The target is a GatB/YqeY domain-containing protein from Bacillota.

Target sequence: MDIEKITGELERSGKADKLRELADSEDCRALGAMLDAATVAKAVASGDSSAIGGILRQVLSTEEGKRVAQKINEAMK

Starting nanobody (VHH), numbered sequentially along the chain: QVQLQESGGGSVQAGGSLKLSCAASGRSLSEYTMGWFRQAPGQDREFVATILRGGVTFYADSVKGRFTISRDNAKNTGYLQMNSLKPEDTAVYYCAASRLLVTTRAENFDYWGQGTQVTVSS

The two are predicted to dock like this:
């Protein structure tokens, strides 16, 4: 809903630079190659929390996904 | 190098049920996203259902509530339970496997069975 509010909070906290660097990483490109963006977008748009949770579990089962999740967690501290 | 073989197709009257099986060999189905697609004469191959490695399922709107995709990793076999069948469900049904974590599009499936005919008469 409030993407501008979330983006503004990330900029004020200094976390946006870290997240932008992560988005350009080899790990994020590898994850993108494993995912069908249209299918993921449909699950998100439908609000299907079971589907979203299942997708996240599968992403976290990969080494790339674990590294990205860890980096996101560190950036959000 | 997973090999897939469908079975369970046949003829049934409208309102009836069939259960398709997709036996995998060479590799474990647990390594893949599995899907079912169908193709009627003169039509493009159409997405029916997919089951992700973690068990999350997606369905085409035309089959939701009537079809159920599942798999039994111990038997290395996927299934499509088809209930309340309609004449428009008549098609060759294909099982397929993908290395992607998530997909519903045929172009993202690398391994395909030979297909099994399902015919639903009115």
């Amino acid at each position: 809903m409030d993407i501008e509010k979330i983006t503004g909070e990330l900029e004020r906290s200094g976390k946006a630079d870290k997240l932008r660097e992560l988005a350009d990483s080899e790990d994020c490109r590898a994850l993108g190659a494993m995912l069908d963006a249209a299918t993921v977008a449909k699950a998100v748009a439908s609000g299907d929390s079971s589907a979203i949770g299942g997708i996240l579990r599968q992403v976290l089962s990969t080494e790339e996904g674990k590294r990205v999740a860890q980096k996101i967690n560190e950036a959000m501290k | 190098q997973v090999q897939l073989q469908e079975s369970g197709g046949g003829s049934v009257q409208a309102g009836g049920s069939l259960k398709l099986s997709c036996a995998a060999s060479g590799r474990s189905l647990s390594e893949y996203t599995m899907g079912w697609f169908r193709q009627a004469p003169g039509q493009d191959r159409e997405f029916v259902a997919t089951i992700l490695r973690g068990g999350v399922t997606f369905y085409a709107d035309s089959v939701k509530g009537r079809f159920t995709i599942s798999r039994d990793n111990a038997k290395n076999t996927g299934y499509l339970q088809m209930n309340s069948l309609k004449p428009e469900d008549t098609a060759v049904y294909y099982c397929a496997a993908s290395r992607l974590l998530v997909t519903t599009r045929a172009e993202n499936f690398d391994y395909w069975g030979q297909g099994t005919q399902v015919t639903v008469s009115s």

All structures and binding changes described here were computed with a model, not measured.

## Variant 1: Val56Gln

Val56 lay in CDR2 of the starting nanobody, which had no reliable position on the target. The Val56Gln variant was predicted to outperform the starting design and became the current lead. Gln56 rested against target Gly54, suggesting that a longer side chain could reach the surface this glycine left exposed.

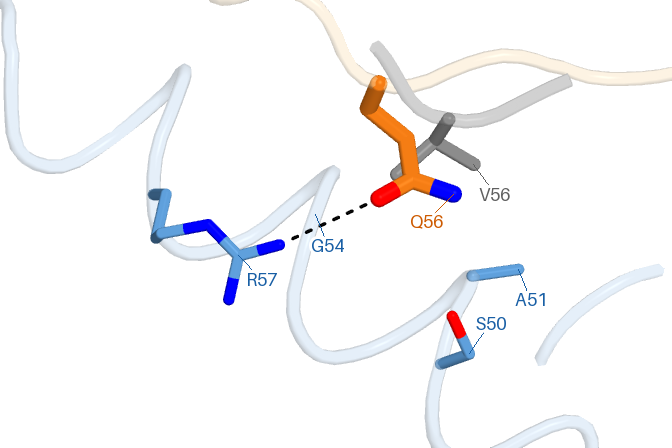
Val56Gln near target Ser50, Ala51, Gly54 and Arg57, with the old side chain gray, the new one orange and target residues blue, as in all close-ups. These views use one predicted model apiece and draw its polar contacts as dashes; a bond that most other predictions lack is treated as absent in the text.

## Variant 2: Leu52Asp/Thr104Gln

Leu52 in CDR2 packed against target Gln58, while Thr104 in CDR3 hydrogen-bonded to target Thr39 through both backbone and side chain. The Leu52Asp/Thr104Gln variant was a weaker predicted binder than the current lead and was dropped. The model could not place it with confidence. Lost nonpolar packing or disrupted hydrogen bonding could each have been responsible.

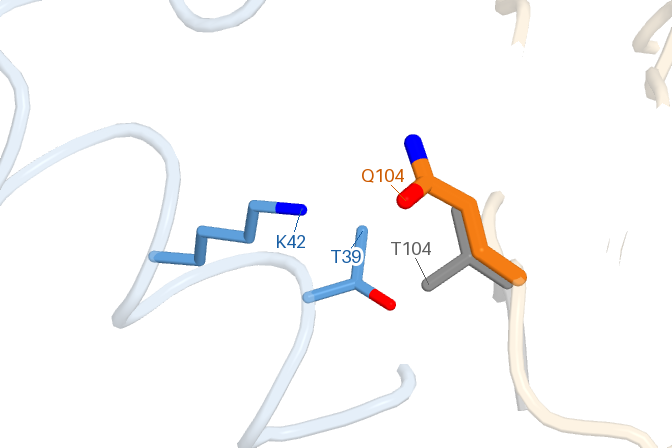
Thr104Gln with target Thr39 and Lys42.

## Variant 3: Arg53Gly/Arg105Thr

Arg53 in CDR2 only grazed target Gln58, and Arg105 in CDR3 lay against target Asp36 and Ala38. Arg53Gly/Arg105Thr improved predicted binding, and both mutations were kept. Gly53 remained marginal, Thr105 hydrogen-bonded to Asp36, and binder Leu101 gained contact with Gln58. A short hydroxyl side chain may have suited the carboxylate, although neither mutation was tested alone.

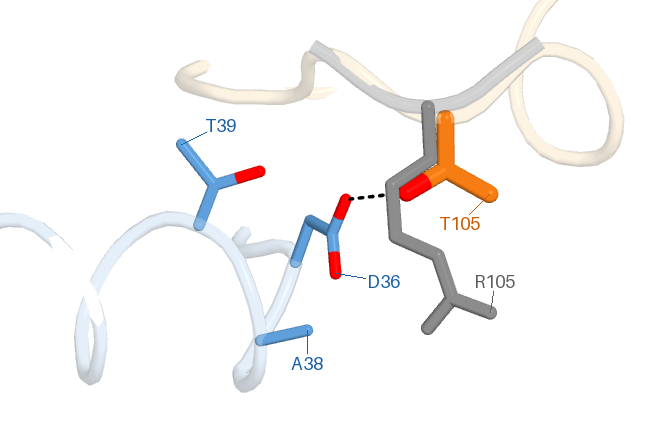
Arg105Thr with target Asp36, Ala38 and Thr39.

## Variant 4: Thr104Asp

Thr104, hydrogen-bonded to target Thr39, was next replaced on its own. In the model, the Thr104Asp variant fell far short of the current lead and was discarded. No dependable binding arrangement emerged. Aspartate lacks threonine's hydroxyl donor and branched shape, and its charge may also have been unwelcome near target Asp36.

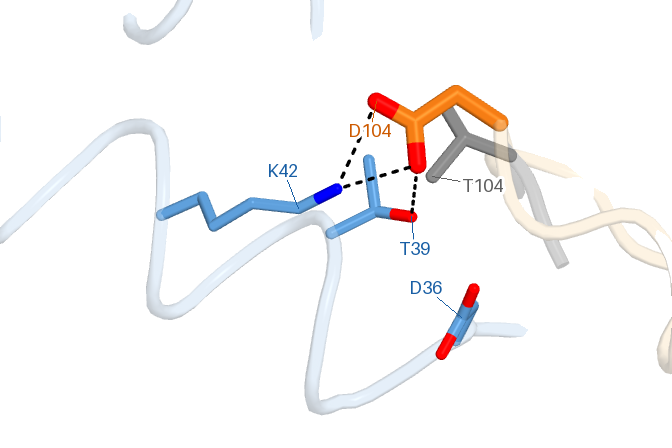
Thr104Asp with target Asp36, Thr39 and Lys42.

## Variant 5: Thr33Val/Leu100Phe

Thr33 in CDR1 had no consistent contact with the target, whereas Leu100 in CDR3 touched target Met34 and Asp36. The Thr33Val/Leu100Phe variant was a stronger predicted binder than the current lead and replaced it. Phe100 additionally reached target Leu35, and the backbone of binder Thr104 gained a hydrogen bond to Asp36. The ring plausibly covered more nonpolar surface, though Val33, still without steady contact, could have helped indirectly.

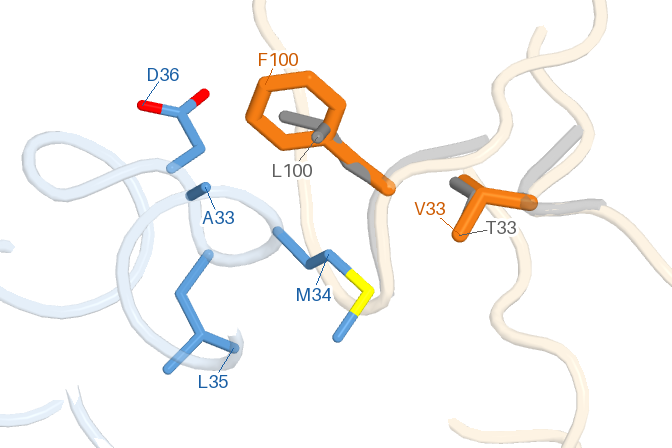
Thr33Val/Leu100Phe, shown with target Ala33, Met34, Leu35 and Asp36.

## Variant 6: Phe100Lys

The newly installed Phe100 lay across target Met34, Leu35 and Asp36. Phe100Lys weakened computed binding, so phenylalanine stayed. Lys100 still touched Met34 and hydrogen-bonded to the backbone of target Ala33, but it left Leu35 and Asp36, and binder Val102 lost its backbone bond with Met34. The new polar contact apparently could not replace the ring's broad packing.

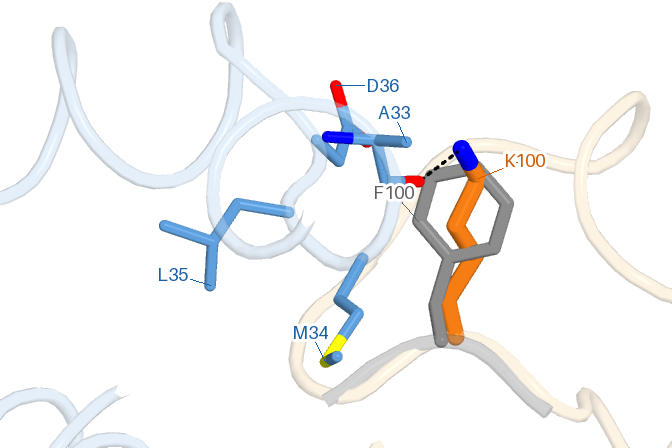
Phe100Lys with target Ala33, Met34, Leu35 and Asp36.

## Variant 7: Phe58Met

Binder Phe58 in CDR2 packed against target Thr39, Ala51 and Ile55. The Phe58Met variant was predicted to underperform the current lead and was set aside. Met58 retained only Thr39, and backbone hydrogen bonds were lost from binder Val102 to target Met34 and from binder Thr104 to target Asp36. A flexible chain, though hydrophobic, probably spanned this patch less well than a flat ring.

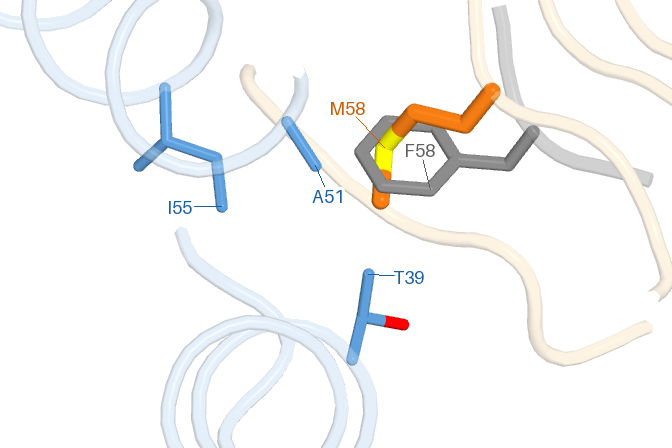
Phe58Met with target Thr39, Ala51 and Ile55.

## Variant 8: Leu101Asp

Leu101 in CDR3 formed a backbone-to-backbone hydrogen bond with target Met34 and nestled among Met34, Leu35 and Thr62. The Leu101Asp variant was a much weaker predicted binder than the current lead and was rejected. Its placement on the target became uncertain. Putting a carboxylate in this largely nonpolar site would likely cost both packing and favorable hydration.

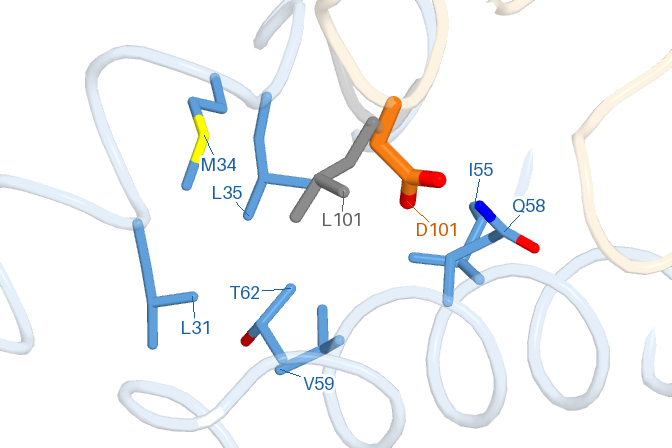
Leu101Asp laid onto the earlier design's pose, with target Leu31, Met34, Leu35, Ile55, Gln58, Val59 and Thr62.

## Variant 9: Leu101Phe

The same leucine, seated against target Met34, Leu35 and Thr62, was changed to an aromatic residue. Leu101Phe sharply weakened predicted binding, and leucine was retained. Again the model found no convincing complex. Together with the aspartate result, this suggested that the site required leucine's size and shape as well as its hydrophobicity.

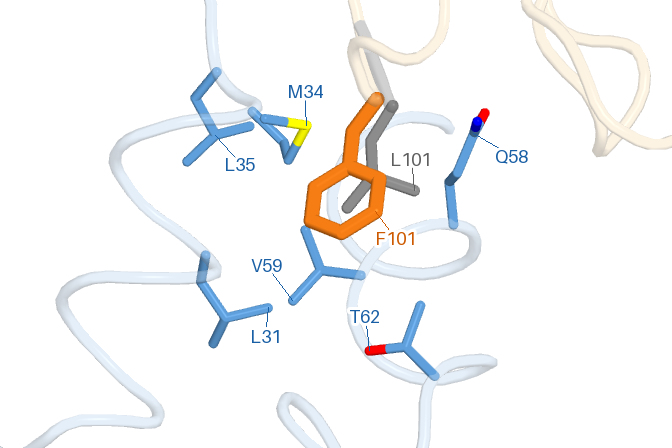
Leu101Phe with target Leu31, Met34, Leu35, Gln58, Val59 and Thr62.

## Variant 10: Phe58Asp

This mutation put a short, charged side chain where binder Phe58 covered target Thr39, Ala51 and Ile55. The Phe58Asp variant underperformed the current lead in the model and was not kept. Asp58 made no lasting contact, and the same backbone bonds disappeared as with methionine. New hydrogen bonds, from binder Gln56 to target Ser50 and from the binder Leu101 backbone to target Gln58, seemingly could not offset the vacated patch.

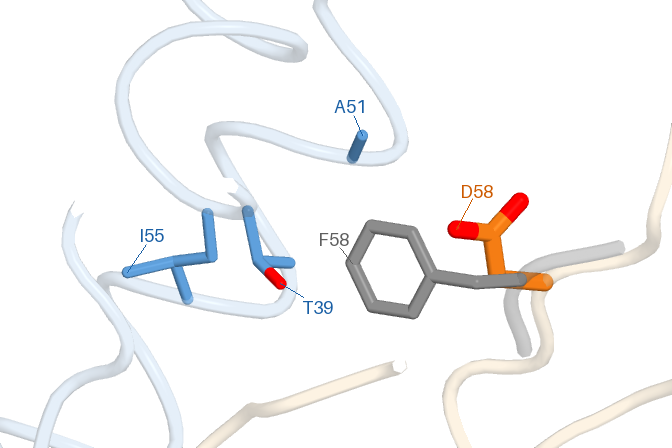
Phe58Asp with target Thr39, Ala51 and Ile55.

## Variant 11: Val102Tyr

Val102 in CDR3 paired its backbone with those of target Met34 and Asp36, and packed against target Leu35, Thr39, Ile55 and Gln58. The Val102Tyr variant was expected to be a far weaker binder than the current lead and was discarded. It could not be positioned reliably. Tyrosine was probably too large for a site so closely surrounded by target residues.

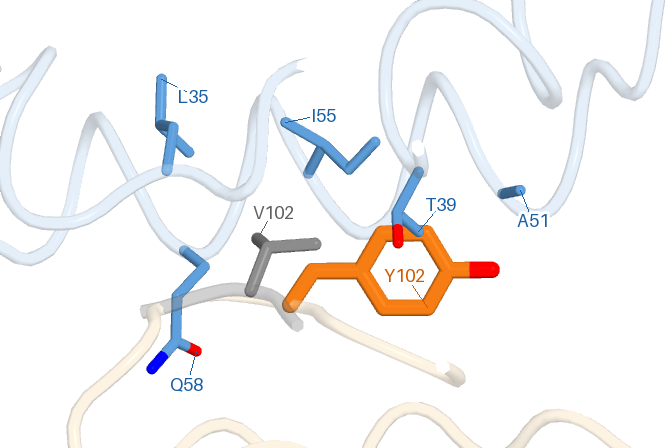
Val102Tyr with target Leu35, Thr39, Ala51, Ile55 and Gln58.

## Variant 12: Thr104Phe

In the current lead, Thr104 hydrogen-bonded to target Asp36 and Thr39 through its backbone, while its side chain both bonded to and packed against Thr39. Thr104Phe greatly weakened predicted binding and was dropped. No credible complex was obtained. The ring removed the hydroxyl and may have crowded the close approach that the backbone bonds needed.

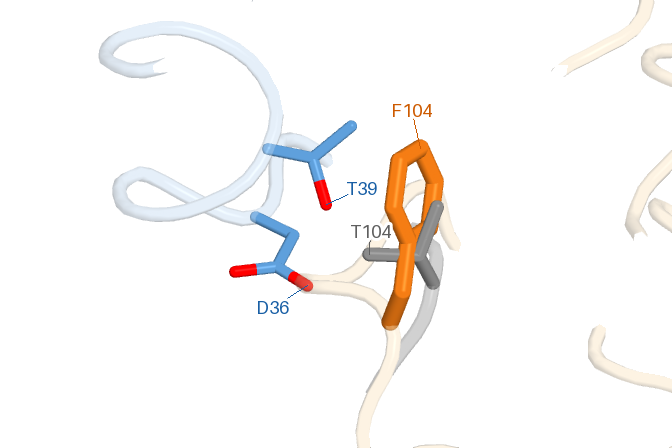
Thr104Phe laid onto the earlier design's pose, with target Asp36 and Thr39.

## Variant 13: Val102His

Histidine offered a smaller ring than tyrosine in place of Val102, which sat among target Leu35, Thr39, Ile55 and Gln58. The Val102His variant was predicted to trail the current lead by a wide margin, so valine stayed. Its binding geometry was unresolved. Both rings were bulkier and more polar than valine, pointing to a preference for a compact aliphatic residue.

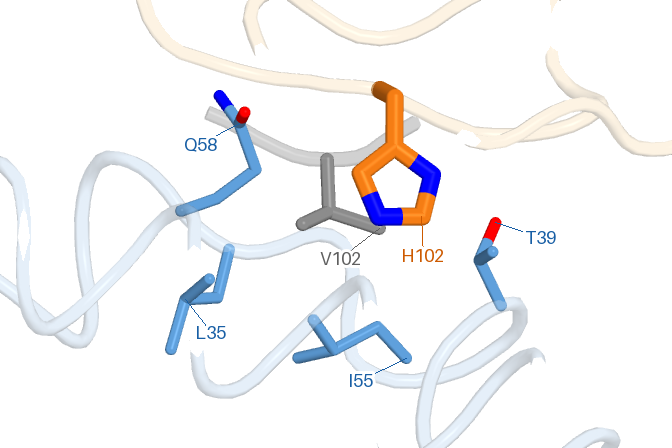
Val102His laid onto the earlier design's pose, with target Leu35, Thr39, Ile55 and Gln58.

## Variant 14: Gly54Ala

Binder Gly54 in CDR2 hydrogen-bonded through its backbone to target Gln58. The Gly54Ala variant was essentially no different from the current lead in predicted binding and was not adopted. Ala54 kept the bond and added packing against Gln58. The binder Leu101 backbone also bonded to Gln58, while binder Asn108 lost a hydrogen bond to target Asp36. These gains and losses may have canceled.

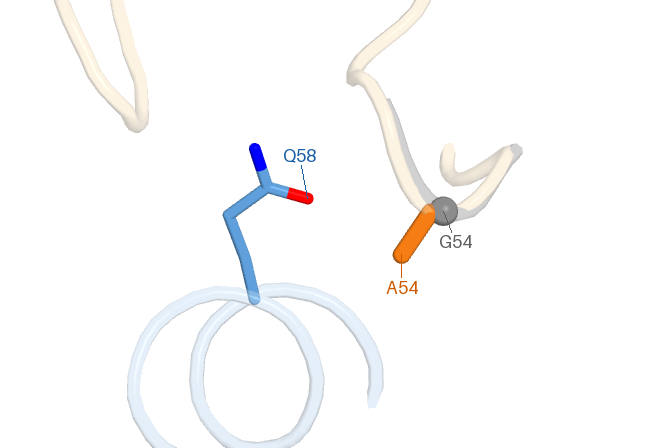
Gly54Ala with target Gln58.

## Variant 15: Phe58Tyr

This mutation added only a hydroxyl to binder Phe58, whose ring touched target Thr39, Ala51 and Ile55. Phe58Tyr weakened modelled binding, and phenylalanine was retained. Tyr58 packed against Ala51 and hydrogen-bonded to its backbone but gave up Thr39 and Ile55. Binder Leu101 gained a backbone bond to target Gln58, while binder Val102 lost its bond with target Met34. Satisfying the hydroxyl may have drawn the ring away from its nonpolar seat.

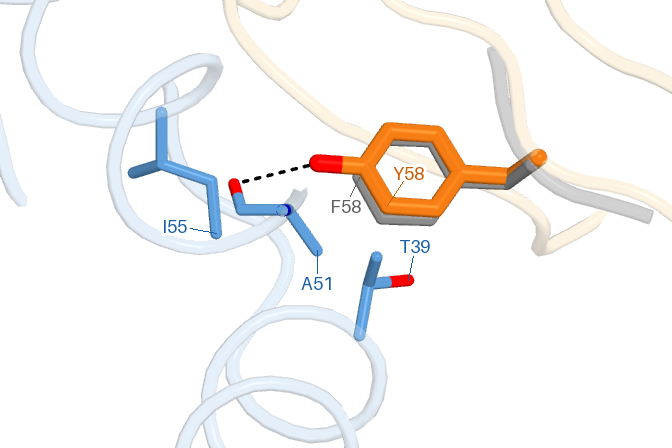
Phe58Tyr with target Thr39, Ala51 and Ile55.

## Variant 16: Phe100Lys/Thr105Asp

Phe100 covered target Met34, Leu35 and Asp36, and Thr105 hydrogen-bonded to that same aspartate. The Phe100Lys/Thr105Asp variant was computed to fall well below the current lead and was rejected. No trustworthy placement remained. Because Phe100Lys alone had done less damage, Thr105Asp probably added to the loss by setting a negative charge beside Asp36.

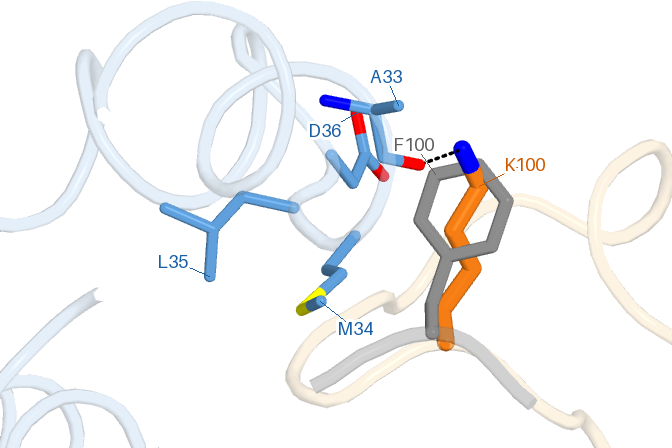
Phe100Lys with target Ala33, Met34, Leu35 and Asp36.

## Variant 17: Thr104Leu

Here an aliphatic side chain replaced Thr104, the hydrogen-bonding partner of target Asp36 and Thr39. The Thr104Leu variant was a much weaker predicted binder than the current lead and was discarded. The model again could not seat the nanobody with confidence. Charged, aromatic and aliphatic replacements had all fared poorly, implying that threonine's small size and hydroxyl suited this position.

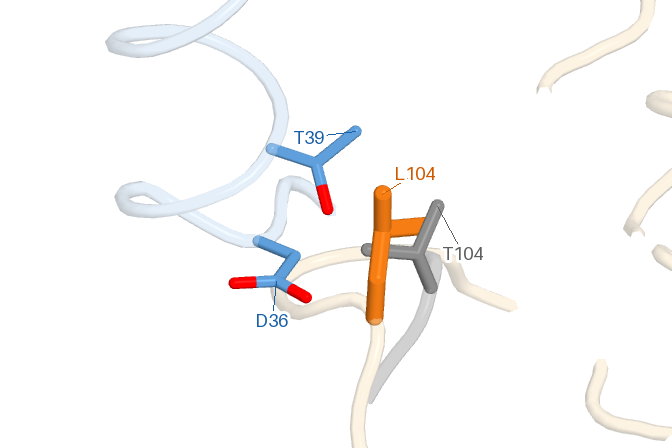
Thr104Leu laid onto the earlier design's pose, with target Asp36 and Thr39.

## Variant 18: Leu52Ile

Leu52, which leaned against target Gln58, was exchanged for its isomer. Leu52Ile improved predicted binding, giving a new current lead. Ile52 kept the Gln58 contact, and binder Gln56 gained a hydrogen bond to target Ser50, although bonds from binder Val102 to target Met34 and binder Asn108 to target Asp36 were lost. Earlier branching of the side chain may have adjusted CDR2, but the contacts did not clearly explain the gain.

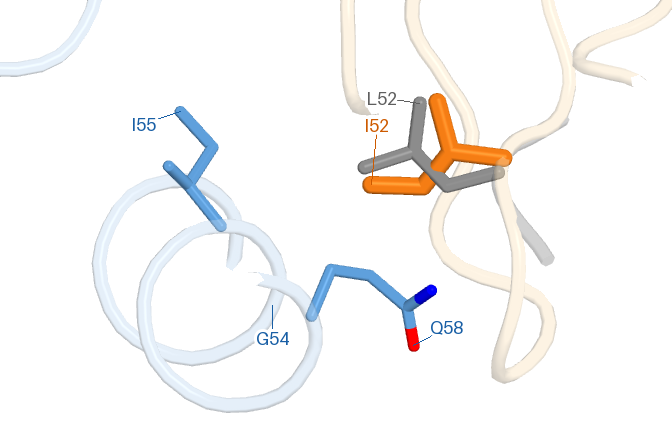
Leu52Ile with target Gly54, Ile55 and Gln58.

## Variant 19: Gly53Tyr/Phe100Tyr

Gly53 scarcely reached target Gln58, while Phe100 packed against target Met34, Leu35 and Asp36. The Gly53Tyr/Phe100Tyr variant was predicted to underperform the current lead severely and was dropped. Tyr100 preserved the same contacts, and Tyr53 both packed against Gln58 and hydrogen-bonded to it through the backbone. These contacts did not account for the decline, and neither mutation could be singled out.

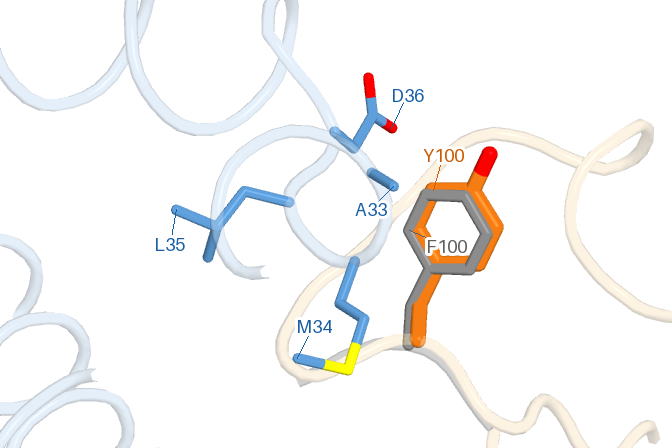
Phe100Tyr with target Ala33, Met34, Leu35 and Asp36.

## The resulting design

The best design was variant 18, carrying Thr33Val/Leu52Ile/Arg53Gly/Val56Gln/Leu100Phe/Arg105Thr. Its predicted binding far exceeded that of the starting nanobody, although the modelled interface was only moderately certain.

Final sequence: QVQLQESGGGSVQAGGSLKLSCAASGRSLSEYVMGWFRQAPGQDREFVATIIGGGQTFYADSVKGRFTISRDNAKNTGYLQMNSLKPEDTAVYYCAASRFLVTTTAENFDYWGQGTQVTVSS

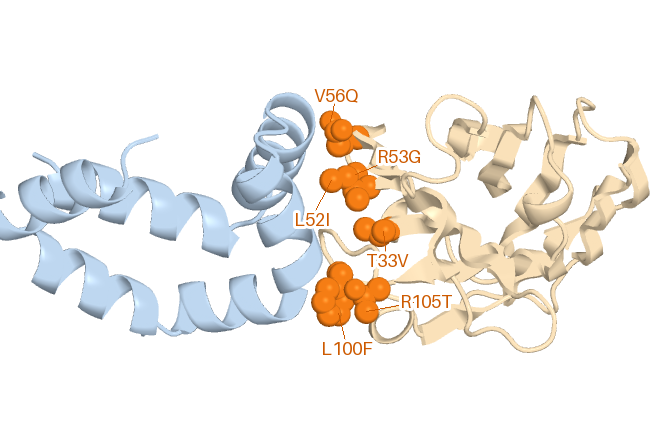
The final complex, with the target pale blue, the binder pale orange and side chains that differ from the start shown as orange spheres.

The predictions favored a CDR3 that began nonpolar and ended in small hydroxyl side chains. Phe100 covered target Met34 through Asp36, Leu101 fitted among target Met34, Leu35, Val59 and Thr62, and compact Val102 met target Leu35 and Ile55. The Leu101 and Val102 backbones paired with those of Met34 and Asp36, respectively. Thr103, which was never varied, joined Thr104 and Thr105 in hydrogen-bonding to Asp36, and Thr104 also engaged target Thr39.

In CDR2, the model preferred an unsubstituted phenyl ring at binder position 58 over target Thr39, Ala51 and Ile55, isoleucine at 52 against target Gln58, and glutamine at 56 beside target Ser50, Ala51 and Gly54. Binder position 54 accepted glycine or alanine.

The predictions argued against rings at binder positions 101, 102 and 104, against charge at 58, 100 and 101, and against acidic residues near target Asp36. They generally favored preserving close, shape-matched packing over trading it for a new hydrogen bond.